The target is an Hpt domain protein from Planctomycetota.

Target sequence: MTSTTTTNSSIIDYDELIDRMMGSAAMASRMLKRFVETARVDCDDLESTVRLGDKSTLSSLAHRHKGTARTMAMPRVAEVAAELERRAHSDSTSELLGLVDELRQLHGEVSRIEEIGLSNLPCNQGREE

Starting binder sequence: STLEEIRETAEELIKALEENNREKIIELTKRLIELLKEAKEKGLVDEIKVTNLIRAAEHILEAAENDDYPADIHKSVIEHELLGYI

Co-folded model of the target and the binder:
């Protein structure tokens, strides 16, 4: 007997996201769409700030991104943003750009989930609007 | 009344979020949680809804206490799910 949990690794903790949206699946979907729509600009701003060498601004932008990711229940995104914030003053430009690239990859995964729809993921089946 | 105080506190919290005033966000969110618990005890709000509101407010407080307060997300949630409810 194969115990089939069709859970793909989820970058978004759906139960926590619903809790943060006051129990509203509709609000969760709406906020996820907004997050995806701004993600490229956020990453572009982080990259530009790294290249300019503005460590203080980089730390502030990374801190804000971490808070947004935590509120959207995206622990892996929040973890990479926290690393970027923590390492902003100590790491080389090359190392910091590597963290921004990790964020871009994670945002790609989030964008795919938004296109599929939160309620349509196998691990979220039975949780509708 | 408790419900009037909840509305007033939520409106002030939205202003504090717009101003990015961390100390006020913390103060007003703590007050909101107390008022929501009072509303729950008095049976003024559907018990499931008020429990969800309290849980979400506790998340807002945690974010503000850790300097992780994404103002626009929290504003939208309060406006639609709390003020739109009451």
């Amino acid at each position: 007997m194969t115990s089939t949990t069709t859970t793909n690794s989820s970058i978004i903790d759906y139960d926590e996201l619903i809790d943060r949206m006051m129990g509203s699946a509709a609000m969760a979907s709406r906020m996820l769409k907004r997050f995806v729509e701004t993600a490229r600009v956020d990453c572009d701003d982080l990259e530009s700030t790294v290249r300019l060498g503005d460590k203080s601004t980089l730390s502030s932008l990374a801190h804000r991104h971490k808070g947004t990711a935590r509120t959207m229940a995206m622990p892996r995104v929040a973890e990479v943003a926290a690393e970027l914030e923590r390492r902003a003053h100590s790491d080389s430009t090359s190392e910091l750009l590597g963290l921004v690239d990790e964020l871009r990859q994670l945002h790609g995964e989030v964008s795919r989930i938004e296109e599929i729809g939160l309620s349509n993921l196998p691990c979220n089946q039975g949780r509708e609007e | 009344s408790t419900l009037e105080e909840i509305r007033e506190t939520a409106e002030e919290l939205i202003k504090a979020l717009e101003e990015n005033n961390r100390e006020k966000i913390i103060e007003l969110t703590k007050r909101l949680i107390e008022l929501l618990k009072e509303a729950k005890e008095k049976g003024l709000v559907d018990e499931i809804k008020v429990t969800n509101l309290i849980r979400a407010a506790e998340h807002i407080l945690e974010a503000a206490e850790n300097d992780d307060y994404p103002a626009d997300i929290h504003k939208s949630v309060i406006e639609h799910e709390l003020l739109g409810y009451i």

All structures and binding outcomes described here are computational predictions, not measurements.

The first mutant, D67→H, ranks about the same as the starting design. Either residue in this binder loop hydrogen-bonds through the backbone to the target's H63, which may explain why losing the aspartate's packing against H63 matters little. The starting sequence remains the working design.

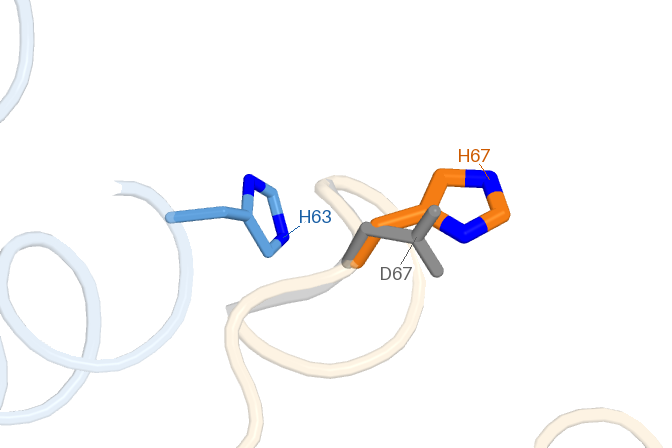
D67→H beside the target's H63, with the old side chain in gray, the new one in orange and target residues in blue. The close-ups each come from a single predicted structure, whose polar contacts are dashed; the discussion ignores those that don't recur across predictions.

With D68→A + I73→F + E81→Q + L82→F, predicted affinity falls, and the binder cannot be placed reliably on the target. D68 had formed a salt bridge with the target's R70, which alanine cannot do. I73 had nestled against the target's M31, T71 and M72, where a rigid ring may fit poorly. Any of the substitutions could be responsible, and none is kept.

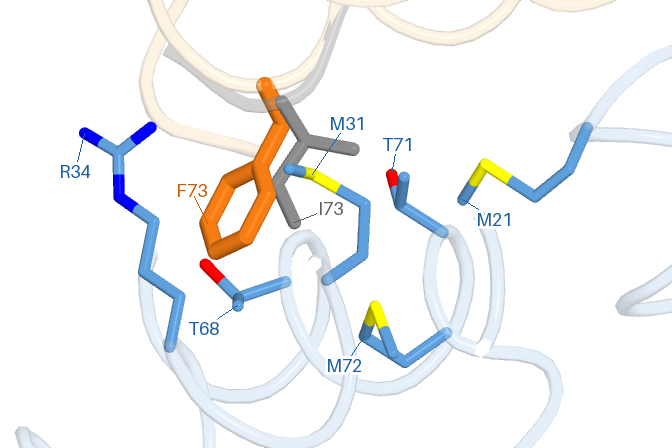
I73→F among the target's M21, M31, R34, T68, T71 and M72.

N52→A + A56→I + H59→G + H74→Q also ranks worse, with no dependable binding mode. In the working design, N52 and A56 on helix 3 rest against the target's M22, and H59 lies against its D19 and R20. Isoleucine might crowd the methionine, while glycine removes a contacting side chain and tends to loosen a helix.

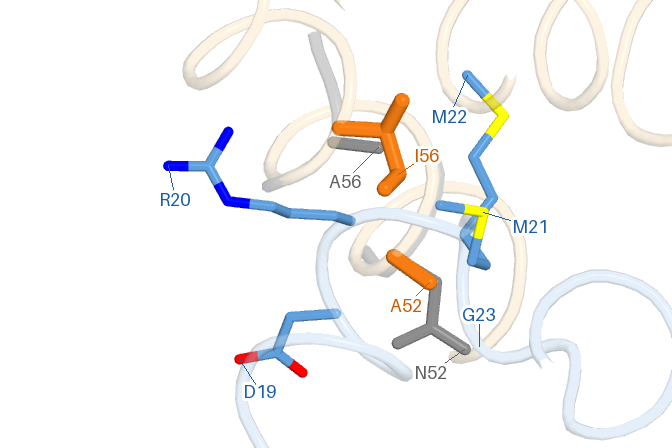
N52→A and A56→I, laid onto the earlier design's pose, near the target's D19, R20, M21, M22 and G23.

E81→V is predicted to boost binding. The glutamate, on helix 4, lay against the target's M22, S24 and M27 and hydrogen-bonded to S24. Valine gives up that bond but touches the same residues. A small hydrophobic group probably suits the methionines better than a charge that must shed water to approach them. This mutant becomes the working design.

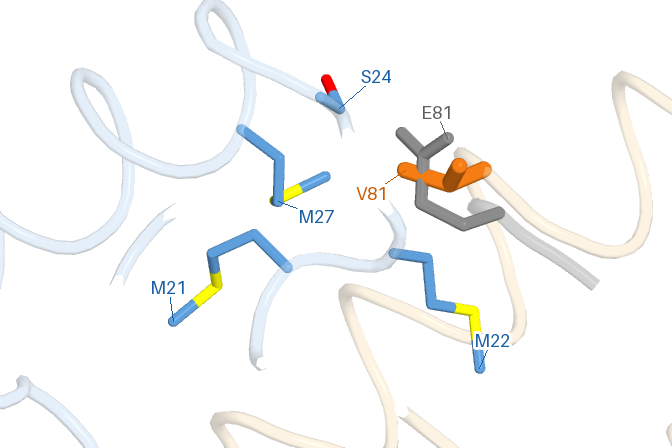
E81→V with the target's M21, M22, S24 and M27.

For L53→A + R55→P + A56→L + L82→F, predicted affinity is far lower and the pose is uncertain. Binder positions 53, 56 and 82 all met the target's M22, so the surface around that methionine is reshaped all at once. Proline also removes R55's salt bridge to the target's D19 and may distort helix 3.

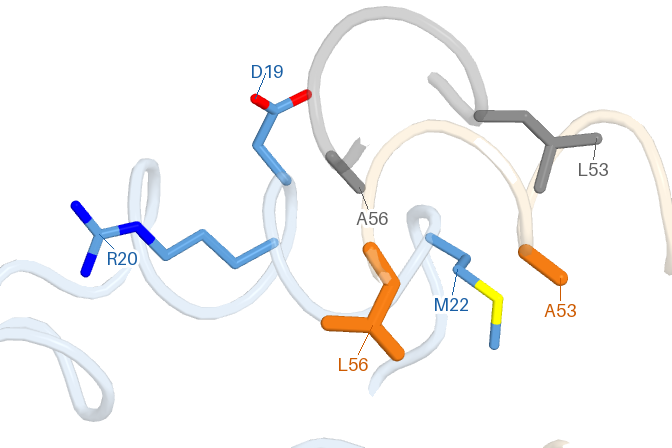
A56→L and L53→A near the target's D19, R20 and M22.

L53→R on its own ranks far worse, again without a trustworthy pose. Leucine had given the target's M22 a nonpolar surface to lean on, and arginine brings a charge to that spot. Because nothing else changes, this is good evidence that L53 matters in the model, whether for the contact or for the binder's own fold.

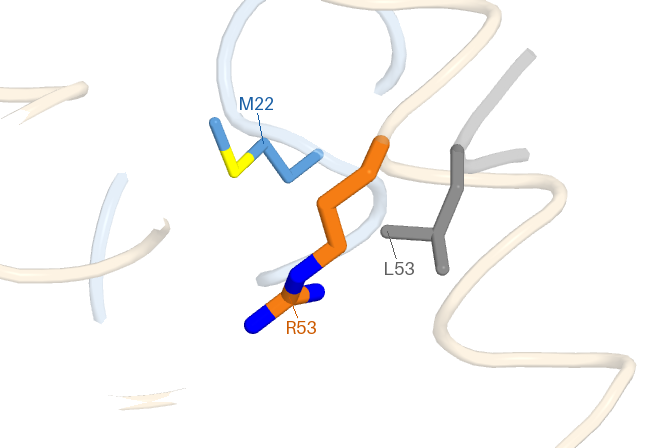
L53→R next to the target's M22.

R55→E + D68→P + D72→F + L82→I is predicted to diminish binding sharply, and no arrangement of the complex is convincing. The binder had salt bridges from R55 to the target's D19 and from D72 to its R34. Glutamate turns the first into a likely repulsion, phenylalanine cannot form the second, and proline constrains the loop near the target's H63. The working design stays as it is.

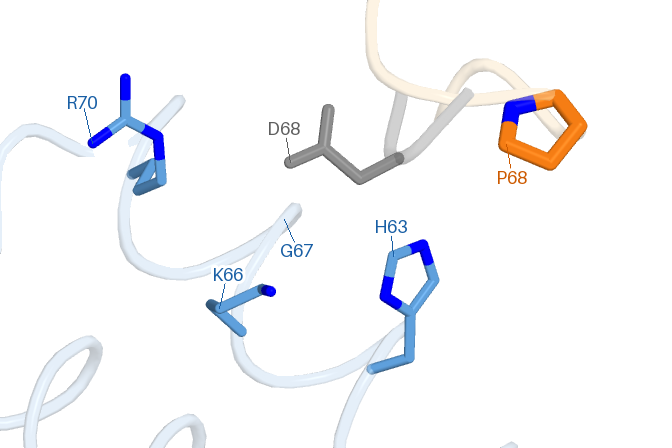
D68→P, laid onto the earlier design's pose, with the target's H63, K66, G67 and R70.

Predicted affinity rises greatly with H59→Y + P70→A. Histidine touched the target's D19 and R20, whereas the longer tyrosine spans R20 and T71. In the binder's loop, alanine keeps proline's contact with the target's T71 but leaves T68. Elsewhere, the binder's N52 meets the target's M22 again and D68 regains its salt bridge to R70, while V77 moves off M27. A broader ring and a more flexible loop may help the binder settle, though their contributions cannot be separated. Both enter the working design.

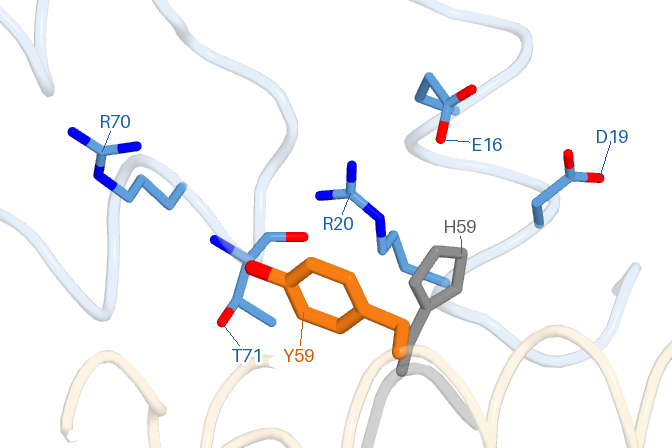
H59→Y with the target's E16, D19, R20, R70 and T71.

D68→E leaves predicted affinity essentially unchanged. Aspartate paired with the target's R70, and the longer glutamate forms salt bridges with both K66 and R70. The extra bridge brings no clear gain, perhaps because exposed charges are already well served by water. D68 stays for now.

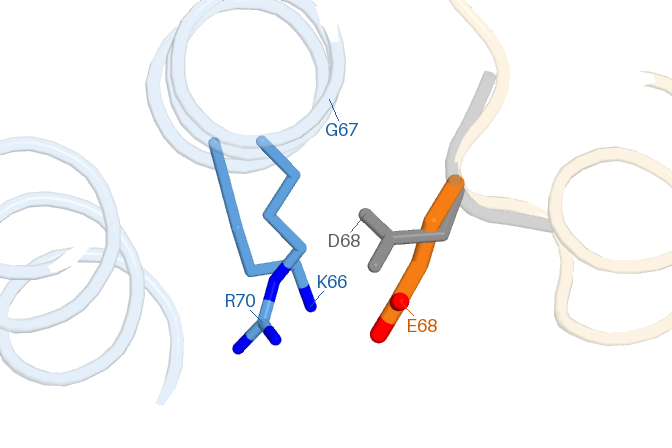
D68→E facing the target's K66, G67 and R70.

Y59→R + S76→E ranks worse. The binder's R59 forms salt bridges with the target's E16 and D19, but it loses tyrosine's contact with T71 and sits near the like-charged R20. On helix 4, E76 trades serine's hydrogen bond to the target's R34 for bridges to R30 and R34, while still touching M31. Placing a charge against that methionine may be costly, but the contacts do not settle the cause. Neither substitution is kept.

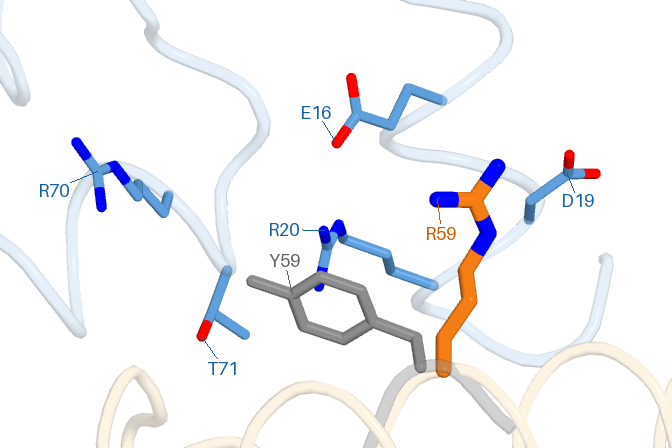
Y59→R near the target's E16, D19, R20, R70 and T71.

With K49→M + N52→I + S76→H + V77→A, predicted affinity drops steeply and the binder has no well-defined placement. K49 had no stable contact, but N52 touched the target's M22 and G23, S76 its M31 and R34, and V77 its M21 and M22. Shrinking the valine could leave a gap against those methionines, and histidine may be too bulky in place of serine.

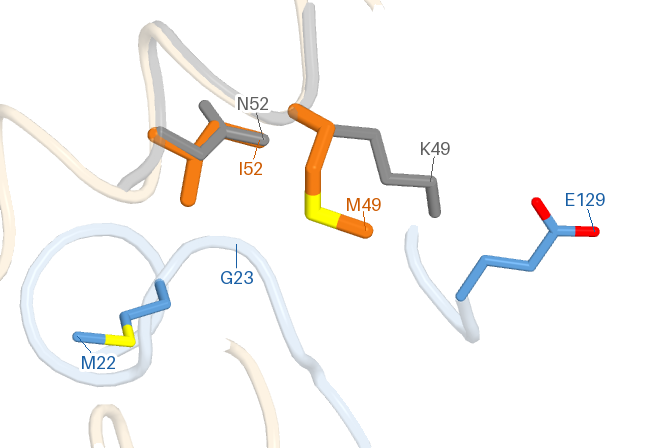
N52→I and K49→M, laid onto the earlier design's pose, with the target's M22, G23 and E129.

A70→V + D72→F ranks far worse. Valine meets the target's G67 and T68 instead of T71, and phenylalanine lies against its R34, which the aspartate had only grazed. The binder's Y59 shifts from T71 toward D19, and N52 leaves M22, although D68 and V77 pick up contacts with the target's G67 and M27. The added bulk seems to nudge the binder into a less favorable position, so A70 and D72 stay.

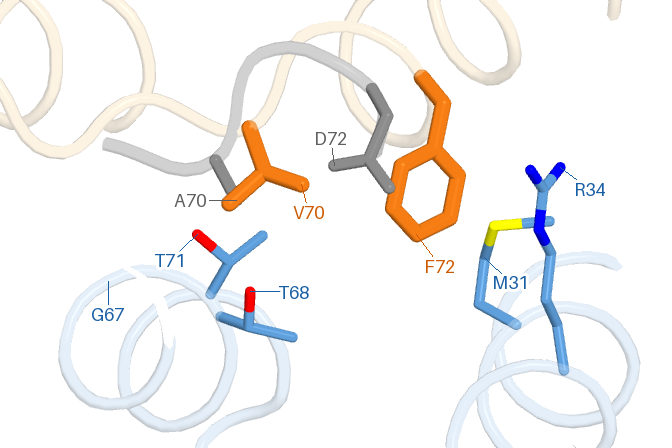
A70→V and D72→F with the target's M31, R34, G67, T68 and T71.

Predicted affinity is higher for A56→G + Y59→R + D68→E + A71→P. The binder's R59 leaves the target's T71 to form a salt bridge with D19 and lie along E16 and R20, despite R20's like charge. E68 again bridges the target's K66 and R70. Glycine at 56 only brushes M22, N52 loses that contact, and binder position 71 makes no lasting contact before or after.

D68→E was neutral alone and Y59→R was part of a mutant that ranked worse, so the gain may depend on the combination or on the other substitutions. Glycine might make room, and proline might steady the start of helix 4, but neither is tested alone. All four join the working design.

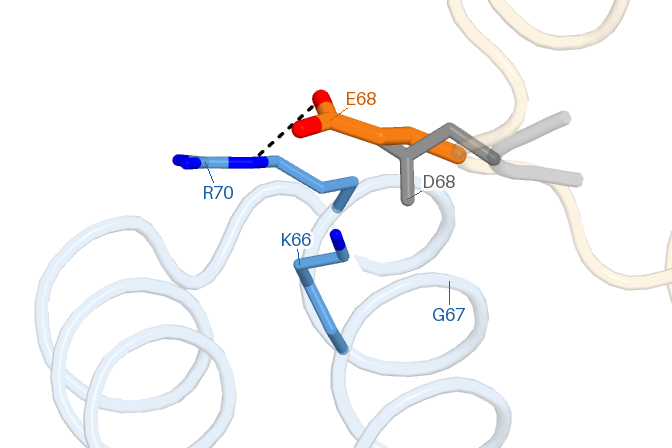
D68→E alongside the target's K66, G67 and R70.

I60→L makes no appreciable difference to predicted binding. The helix 3 isoleucine only skimmed the target's M22, and leucine has no persistent contact. The binder's A70 and H74 gain hydrogen bonds to the target's T71, and R59 lies closer against D19, without evident benefit. I60 is retained.

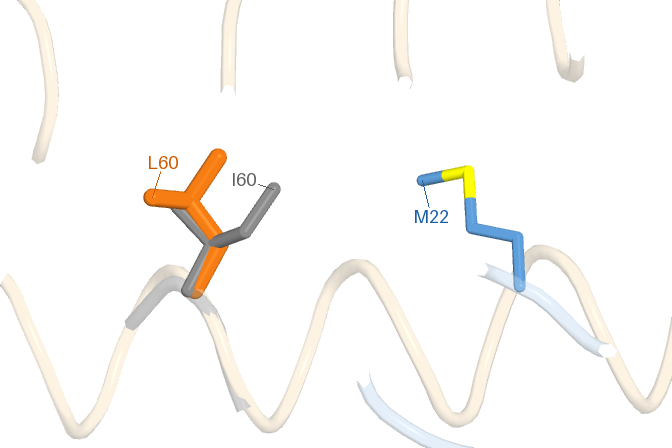
I60→L near the target's M22.

N52→L likewise ranks level with the working design. Both side chains touch the target's G23, which offers no side chain for leucine to bury, so extra hydrophobicity probably has little to work with here. N52 stays.

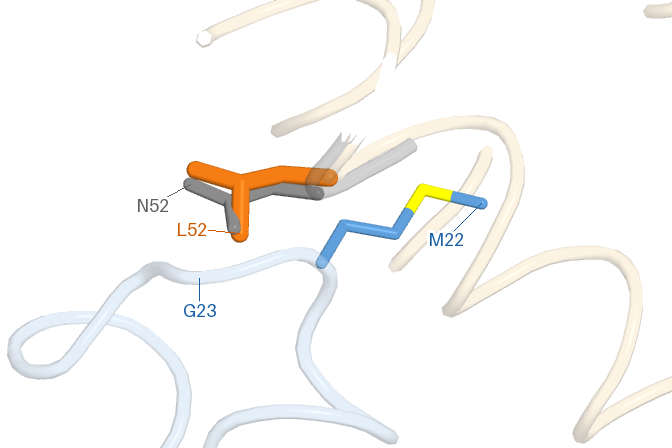
N52→L beside the target's M22 and G23.

R55→N + A63→W + H74→Q + L82→V is predicted to diminish binding greatly. Asparagine loses the salt bridge to the target's D19, and glutamine nearly lets go of its T71. Tryptophan presses against the target's R20, and valine preserves the contact with M22. Farther away, the binder's D67 loses a hydrogen bond to H63 and V81 leaves S24, while V77 regains M27. The lost salt bridge and the large new ring are both plausible causes, and the mutant is dropped.

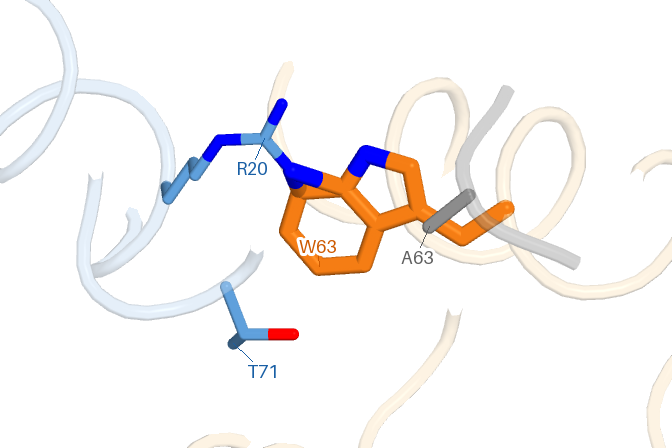
A63→W with the target's R20 and T71.

The best design carries A56→G + H59→R + D68→E + P70→A + A71→P + E81→V. It ranks far better than the start, and its interface is predicted with confidence.

Final binder sequence: STLEEIRETAEELIKALEENNREKIIELTKRLIELLKEAKEKGLVDEIKVTNLIRGAERILEAAENDEYAPDIHKSVIEHVLLGYI

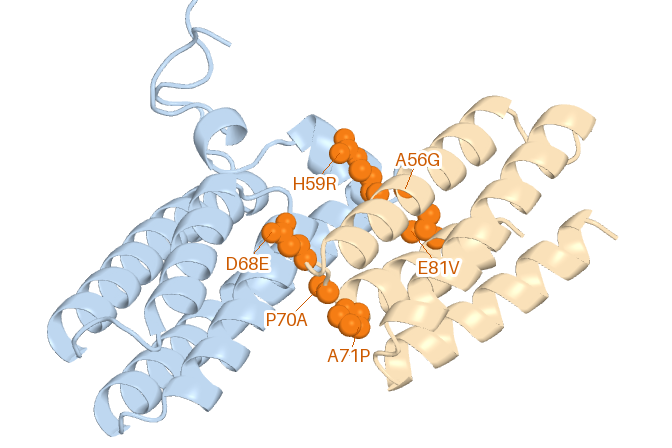
The whole final complex, with the target in pale blue, the binder in pale orange and side chains that differ from the start as orange spheres.

Against this target, the predictions favor a nonpolar face that covers its methionines. The binder's L53, V77, V81 and L82 gather around the target's M22, with V77 also reaching M21 and V81 reaching M27. The binder's I73 meets M31, T71 and M72, flanked by S76 on M31 and H80 on M27. The clearest single lessons are leucine over arginine at 53 and valine over glutamate at 81.

Around that face, the predictions favor arginine at binder position 55 opposite the target's D19, and either acidic residue at 68 near its R70. Position 59 can carry tyrosine or, in the right combination, arginine against the target's R20 region. The binder's D67 holds the loop to H63, and its A70 and H74 rest on T71. Small residues appear to suit binder positions 56 and 70, though that evidence comes from combined substitutions. The things to avoid are charge against the methionine patch, added bulk in close-fitting spots, loss of R55, and counting on extra salt bridges alone to raise predicted affinity.